The binder covers a greasy, aromatic-rich surface on 4-oxalocrotonate tautomerase from Actinomycetota, where helices, strand edges and loops meet around a shallow hollow. Tryptophans, tyrosines and methionines give this patch its oily character, while arginines and acidic side chains ring it with charge. Enzymes of this family are known for using an amino-terminal proline in catalysis, and that end of the chain lies in the covered region. Every structure and every change in binding described here comes from a computational model judging predicted interfaces; none of it is measured.

Target sequence: MPLWNVYYPEGAYTAEDKQEFAERITGTYTKYNLPAFYVSVMFHELPADTFYVGGEEASGYIRIWVDHIARRMPDEMSRWWMDQVNELIAPFTAERGHRWELHIDNTPMELWTIDGFYPPPADSDEEKRWARDNRPSHPVAT
Starting binder sequence: SEEDEKGTPRERAERMAEKVLAKLFRLFKQGGSDDEEDDARLHRLFYAYLEAAGRIANGEDYEKSLEDLKDILRQLN

Structure prediction before any mutation:
């Protein structure tokens, strides 16, 4: 459900960087009790002449597009979350001297399935089972 | 719980504020409900949280803020 698209110019990240970045991203959601498998992180390496910002070829620029399932948040909560995310990504952005742009889209929960299952309500017993199993699963039979 | 009772009044209030915020965020994240009254309730509880957190940040009324936060958490469960 949290879907992260990280677009970067060729050579900005090693395989080790991407592994660590993906693990940090996943860890921030599991801290809030989301099942780990809800989090998908995709890295998109962009060759020269394929990435432009302000009409110029991007150099040292990272573009991050996140999609969430959430109800409409109060502005103060959204601001808090954006600040948390910018701190989370800093080892791979600001601390490397990269420029970056981050935005978060929102998708209605009813437009989301995993393996054809409709995910359970937040903090439900079923969601806790999915988190323990790290996969969608049928309710336990008697 | 025993862990919730440890520390200075400030430390206890701050810890409860973190717990309440985490629960609110989780419920706003993926808390799919078509019930407009439930959404309005969560928003009111979030603003009550902000008021208590603001008092804690200003170094004021830690014990009242702790009690308000406990009440918010009860309403979220």
């Amino acid at each position: 459900m949290p879907l992260w698209n990280v677009y970067y110019p060729e050579g900005a990240y090693t395989a080790e960087d991407k592994q660590e970045f993906a693990e940090r991203i996943t860890g921030t959601y599991t801290k809030y009790n989301l099942p780990a498998f809800y989090v998908s992180v995709m890295f998109h390496e962009l060759p020269a002449d394929t990435f432009y910002v302000g009409g110029e070829e991007a150099s040292g620029y990272i573009r991050i597009w996140v999609d969430h399932i959430a109800r409409r948040m109060p502005d103060e909560m959204s601001r808090w979350w954006m600040d948390q995310v910018n701190e989370l990504i800093a080892p791979f952005t600001a601390e490397r001297g990269h420029r970056w742009e981050l935005h978060i889209d929102n998708t209605p929960m009813e437009l989301w399935t995993i393996d054809g299952f409709y995910p359970p309500p937040a903090d439900s017993d079923e969601e806790k089972r999915w988190a323990r199993d790290n996969r969608p699963s049928h309710p336990v039979a008697t | 719980s025993e862990e919730d009772e440890k520390g200075t009044p400030r430390e206890r209030a701050e810890r409860m504020a973190e717990k309440v915020l985490a629960k609110l965020f989780r419920l706003f994240k993926q808390g799919g409900s078509d019930d407009e009254e439930d959404d309005a309730r969560l928003h009111r509880l979030f603003y009550a949280y902000l008021e208590a957190a603001g008092r804690i940040a200003n170094g004021e009324d830690y014990e009242k803020s702790l009690e308000d936060l406990k009440d918010i958490l009860r309403q979220l469960n």

The binder approaches with two helices and the loop between them. On helix 1, binder F25 sits among target Y32, M73, M77, W80 and W81, flanked by L21 on W80 and A22 on Y32. Binder K23 and R26 form salt bridges with target D123 and E127, and F28 packs over R71, M73, P74 and M77. On helix 2, binder D38 and D39 pair with target R71, L42 packs on the same arginine, H43 rests on P74, and F46 fills the space beside P74, E76 and M77.

The first mutant carries K29R, at the start of the binder's loop. The original lysine packs on target H68 and M73 and hydrogen-bonds to the backbone of I69. The mutation is predicted to be damaging, and the starting design remains the running best. The model does not place the arginine with confidence, so the contacts cannot say why; its greater bulk may be hard to fit here.

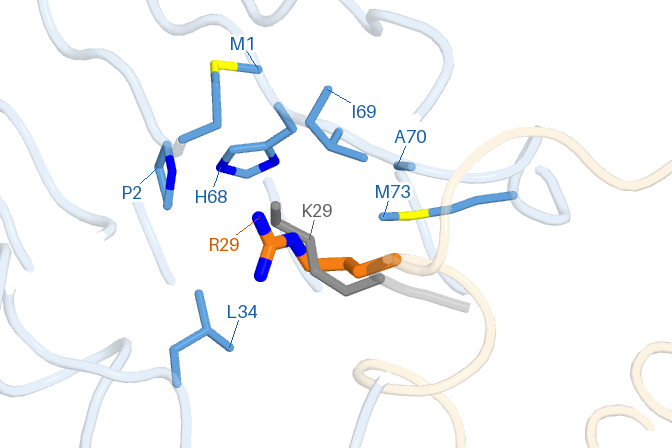
K29R in close-up, with the old side chain gray, the new one orange and target residues including H68, I69 and M73 in blue. Throughout, dashed lines are the polar contacts of just the one model drawn; the text follows the consensus of the predictions, so the two can differ.

Two positions along the loop, G31P replaces a glycine that makes only slight contact with target R71 and A122. This mutation is also predicted to be damaging and is not kept. The new residue has no reliable placement, but proline restricts the backbone where glycine leaves it free, which probably suits this turn poorly.

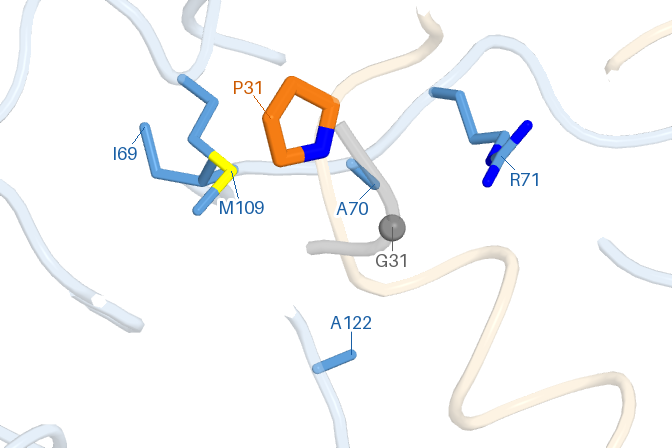
G31P laid onto the earlier design's pose, with target residues I69, A70, R71, M109 and A122.

F46L shortens an aromatic side chain on helix 2 that packs on target P74, E76 and M77. It is predicted to be strongly damaging, so F46 stays. Again there is no trustworthy view of the new side chain. The likely reason is size: leucine is smaller than phenylalanine and lacks its flat ring.

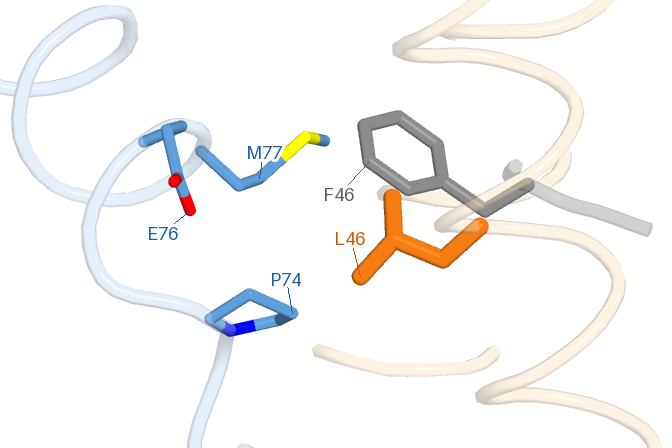
F46L in close-up, with target residues P74, E76 and M77.

Q30G removes a loop side chain that packs on target Y38 and W112. Despite that loss, the mutation is predicted to be advantageous, and it carries forward into the running best. The backbone of G30 now hydrogen-bonds with the backbone of R71, while neighboring K29 exchanges its bond to the I69 backbone for one to H68. With no side chain in the way, the loop can perhaps lie closer to the target.

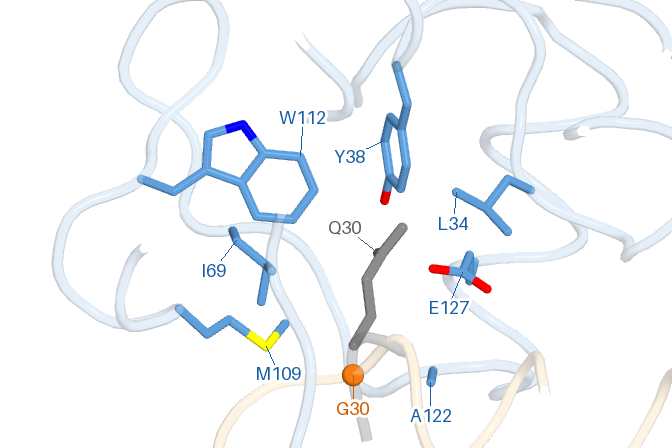
Q30G in close-up, with target residues including Y38, I69, M109 and W112.

K29R returns, now in the presence of G30, where the lysine hydrogen-bonds to target H68 and packs on it. The mutation is predicted to be strongly damaging, and K29 is retained. The arginine keeps both contacts with H68 and adds packing on M73, yet binder F25 loses its hold on M77. Keeping the positive charge and the H68 bond is evidently not enough; the larger head group may disturb the packing nearby.

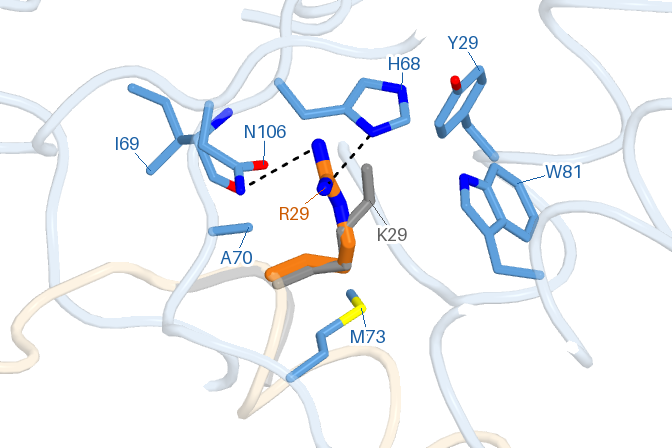
K29R in close-up on the design carrying G30, with target residues including Y29, H68, M73 and W81.

The next mutant combines F25S, F28Y, G31A and L42N. F25 and F28 are the large aromatics of helix 1, G31 brushes I69, R71 and M109 from the loop, and L42 packs on R71 from helix 2. Together the mutations are predicted to be strongly damaging, and none is kept. No replacement is placed confidently. Putting a small, polar serine among target tryptophans and methionines is a plausible cause, though the combination cannot isolate it.

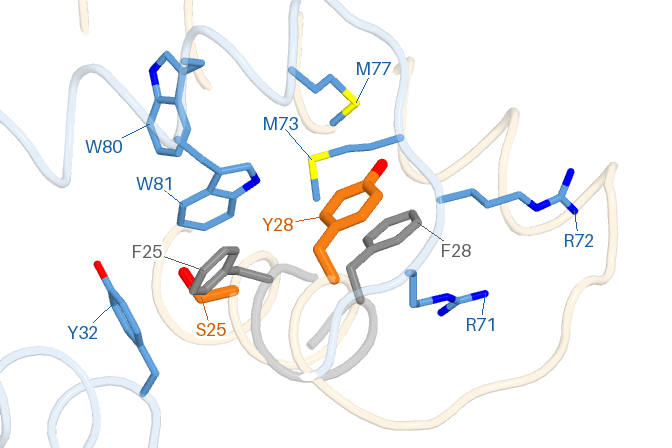
F28Y and F25S in close-up, with target residues including Y32, R71, M73, W80 and W81.

K29M swaps the lysine, with its bond to target H68, for an uncharged side chain of similar length. It is predicted to be advantageous and joins Q30G in the running best. M29 gives up the hydrogen bond but packs on M1, Y29, L34, H68 and M73, and binder R26 gains a contact with N33. The surroundings are largely hydrophobic, so a flexible, greasy side chain probably fits them better than a charged one.

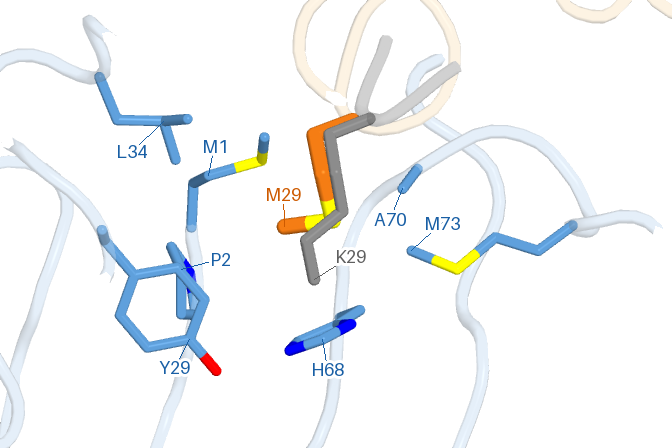
K29M in close-up, with target residues including M1, Y29, L34, H68 and M73.

Another mutant brings together L21E, A22L, R26F and F46L. In the running best, L21 packs on target W80, A22 on Y32 and F46 on P74, E76 and M77, while R26 packs on N33, L34 and A122 and forms salt bridges with D123 and E127. The set is predicted to be strongly damaging and is discarded. The model has no confident placement for any of the four. F46L is damaging on its own, so it probably contributes; the loss of R26's charge opposite two acids may add to the cost.

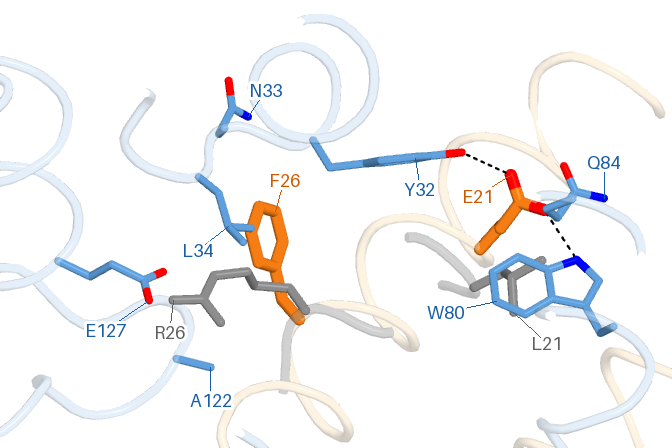
R26F and L21E in close-up, with target residues including Y32, L34, W80, A122 and E127.

G30W, L42F, H43F and Y47F add aromatic bulk to the loop and helix 2. G30 makes only light contacts, L42 packs on R71, H43 packs on P74, and Y47 lies lightly against P74 and E76. This mutant is predicted to be strongly damaging, and the running best stands. The new rings do find partners: W30 packs on M109, P119, P120, P121 and A122, and F42 and F43 both reach M73 and M77. However, the whole pose shifts, and F25, R26 and F28 each lose a contact. The added bulk may push the binder out of its better position.

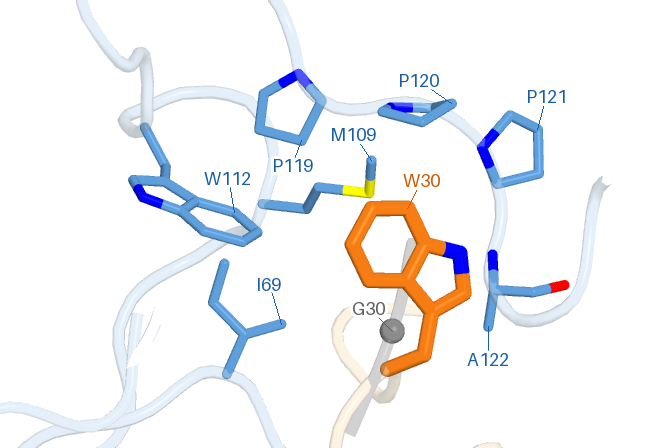
G30W in close-up, with target residues including M109, W112, P119, P120 and P121.

The mutant with L24V, F25Y, D38E and Y47R changes both helices. L24 only grazes target M77, F25 fills the aromatic hollow, D38 forms a salt bridge with R71, and Y47 sits lightly near P74 and E76. The combination is predicted to be strongly damaging and goes no further. R47 gains a salt bridge with E76, but Y25 loses M73, M77 and W80 while picking up Y29, and M29 loses M1 and Y29. Tyrosine's polar hydroxyl may be unwelcome in so greasy a hollow, though this mutant cannot prove it.

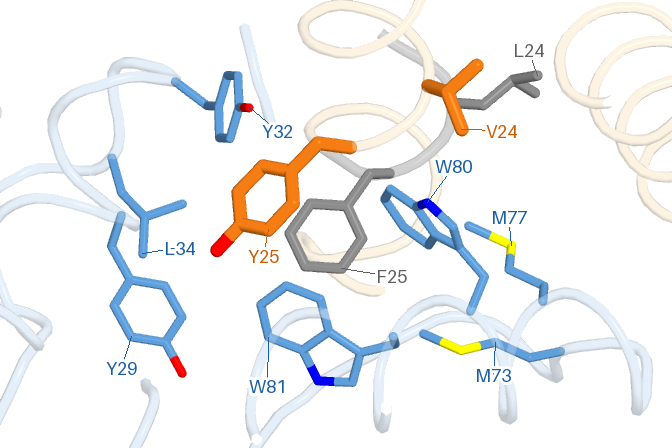
F25Y and L24V in close-up, with target residues including Y29, Y32, M73, W80 and W81.

L21A trims the leucine on helix 1 that packs on target W80. Alone, it is predicted to be damaging, and L21 remains. Alanine makes no steady contact with the target, and F25 also loses M73 and M77, even as new hydrogen bonds form from G30 to R71 and from H43 to the R72 backbone. The small side chain is probably too short to cover the tryptophan.

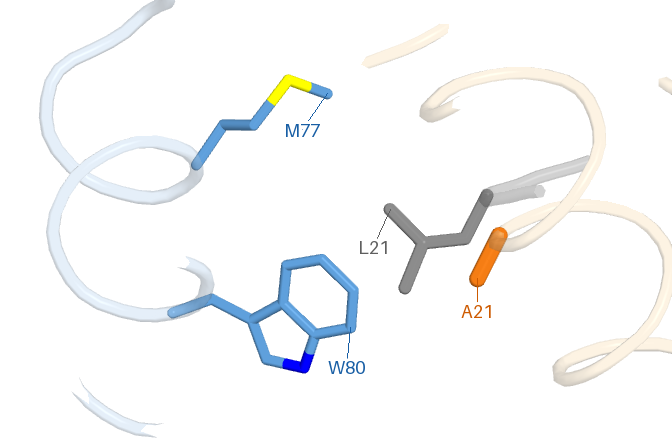
L21A in close-up, with target residues M77 and W80.

L42V takes a little bulk from the helix 2 leucine that packs on target R71. It is predicted to be damaging, and the running best is unchanged. V42 still packs on R71, and H43 gains a hydrogen bond to the R72 backbone, but R26 loses N33. The shorter valine may cover the arginine less fully; the contacts alone do not settle the matter.

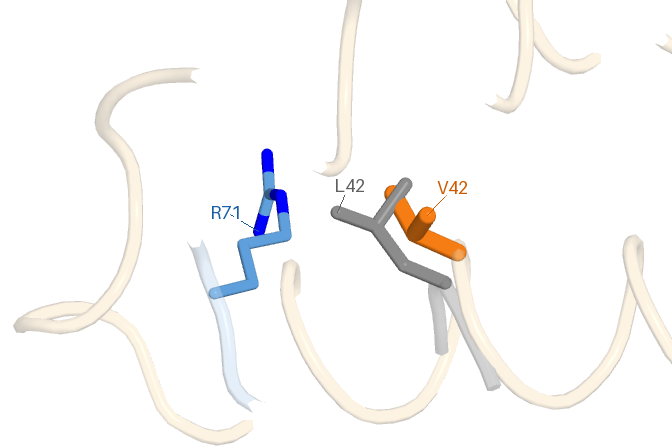
L42V in close-up, with target residue R71.

K23R exchanges one positive side chain for another on helix 1, opposite target D123. The mutation is predicted to be tolerated, with no meaningful change, so K23 stays. R23 keeps the salt bridge and also packs on D123. What matters here is probably the positive charge facing the acid.

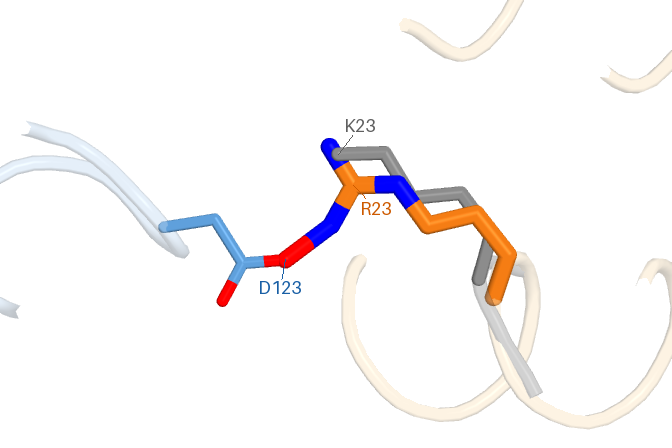
K23R in close-up, with target residue D123.

D38E lengthens an acidic side chain on helix 2 that forms a salt bridge with target R71. Taken alone, it is predicted to be tolerated, and the running best keeps D38. E38 packs on R71 without the salt bridge, while G30 gains a backbone hydrogen bond with I69 and F28 touches R72. These gains may offset the lost pairing.

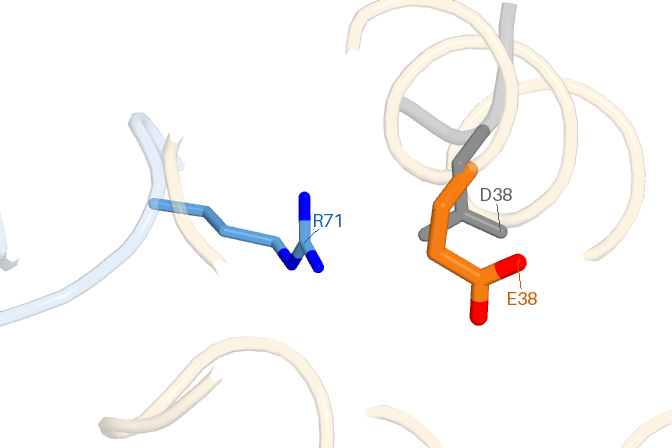
D38E in close-up, with target residue R71.

S33E replaces a loop serine that hydrogen-bonds to target E110. This too is predicted to be tolerated, and it is not carried forward. E33 loses that bond and rests only lightly near R71 and M109. The contacts do not explain why the loss costs so little.

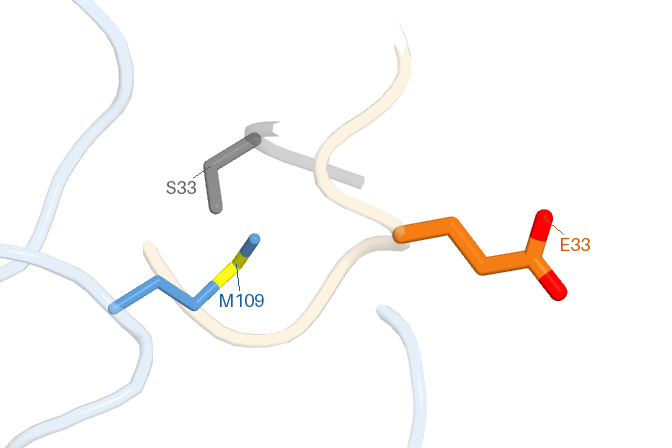
S33E, with the old binder laid onto the new pose, and target residue M109.

R26K, L27F, F28M and L50D come as a set. R26 packs on N33, L34 and A122 and pairs with D123 and E127; the backbone of L27 hydrogen-bonds to R71; F28 covers R71, M73, P74 and M77; and L50, on helix 2, packs on E76. The mutant is predicted to be damaging and is set aside. K26 keeps both salt bridges, F27 adds packing on A122, and M28 retains its predecessor's partners. D50, however, has no steady contact, and M29 loses M73. A negative side chain near acidic E76 is one plausible cost, but it is not isolated.

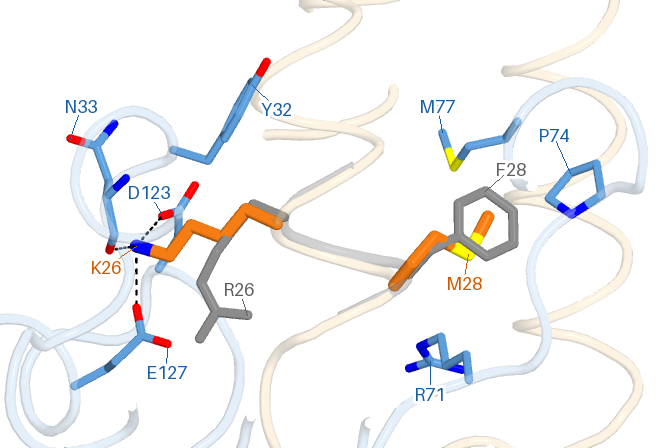
R26K and F28M in close-up, with target residues including N33, R71, M77, D123 and E127.

The mutant with G30S, S33D, D34L and Y47I works mainly on the loop. G30 makes light contacts, S33 hydrogen-bonds to target E110, D34 lies near that same acid, and Y47 brushes P74 and E76. The set is predicted to be strongly damaging and is dropped. S30 hydrogen-bonds with R71 and L34 packs on it, but D33 now sits close to E110 with the same negative charge, I47 loses the target, and D38 loses its salt bridge with R71. Lost or mismatched charges may explain the result, with the share of each unknown.

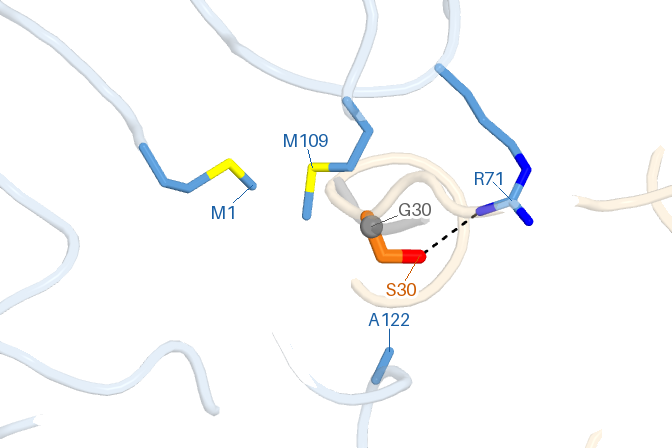
G30S in close-up, with target residues M1, R71, M109 and A122.

L21F, M29T, G30Q and A40E appear together next. L21 packs on W80, M29 on M1, Y29, L34, H68 and M73, G30 makes light contacts, and A40 on helix 2 has no steady target contact. The mutant is predicted to be damaging, so M29 and G30 are kept. F21 covers W80 and M77, and Q30 packs on M109, W112 and A122, but T29 barely reaches its surroundings. Threonine is shorter and more polar than methionine, which probably weakens this spot, though other mutations share the result.

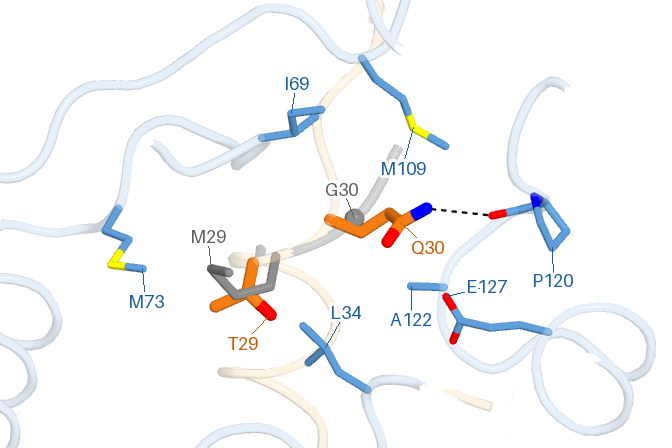
G30Q and M29T in close-up, with target residues including L34, M73, M109, P120 and A122.

L21M, D38E, D39L and H43Y also arrive as a group. L21 packs on target W80, D38 and D39 both form salt bridges with R71, and H43 packs on P74. Together they are predicted to be advantageous, and all four enter the running best. M21 still packs on W80, E38 only grazes R71, and L39 packs on that arginine. Y43 keeps P74 while its side chain hydrogen-bonds to the backbone of R72 and M73. Those new bonds are a plausible source of the gain. D38E is merely tolerated alone, so it is unlikely to account for the result by itself, but the other contributions cannot be separated.

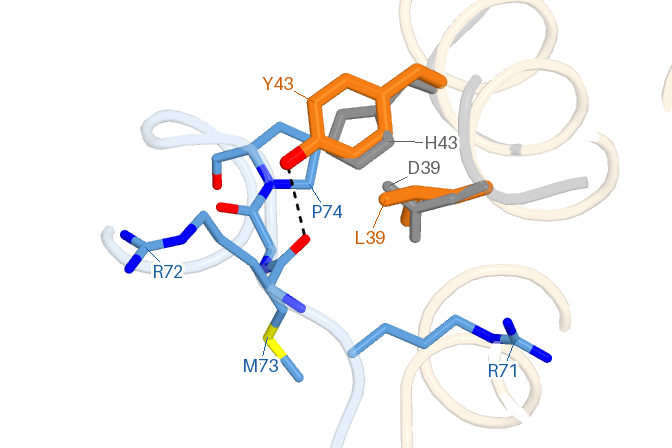
H43Y and D39L in close-up, with target residues R71, R72, M73 and P74.

This is the overall best design, predicted to bind far better than the start. It carries L21M, K29M, Q30G, D38E, D39L and H43Y.

Final binder sequence: SEEDEKGTPRERAERMAEKVMAKLFRLFMGGGSDDEEELARLYRLFYAYLEAAGRIANGEDYEKSLEDLKDILRQLN

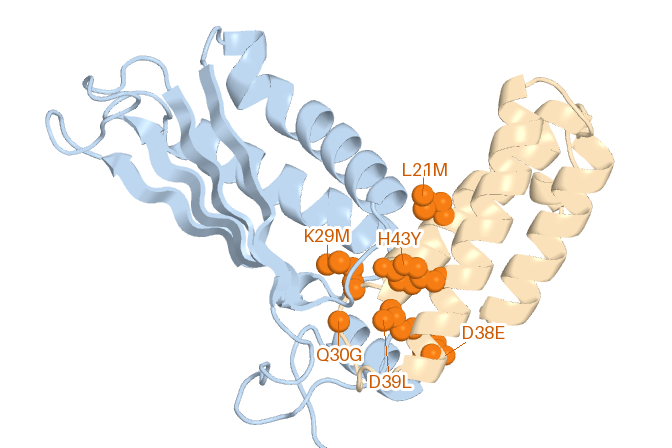
The whole final complex, with the target pale blue, the binder pale orange and the side chains that differ from the start shown as orange spheres.

For this target, the predictions favor a binder whose helix 1 presents a hydrophobic face. Position 21 needs enough length to cover W80: alanine is too small, whereas methionine belongs to a favorable group. Position 25 holds phenylalanine among Y32, M73, M77, W80 and W81, and both polar replacements occur in strongly damaging combinations. Position 23 needs a positive charge for D123, and position 26 appears to benefit from one near E127.

In the loop, position 29 favors methionine over lysine, and lysine over arginine. Position 30 favors glycine over glutamine; larger residues there appear only in unfavorable mutants, even when they gain contacts. Proline is best avoided at position 31, and extra negative charge near E110 calls for caution, although S33E alone is tolerated.

On helix 2, phenylalanine at 46 is the clearest requirement, and leucine at 42 is preferred to valine. Tyrosine at 43 looks promising for its bonds to the R72 and M73 backbone, and leucine at 39 for its packing on R71, but both rest on a grouped result. The broader lesson is that more contacts do not guarantee a better prediction: a side chain must suit its surroundings without disturbing the aromatic core of the interface.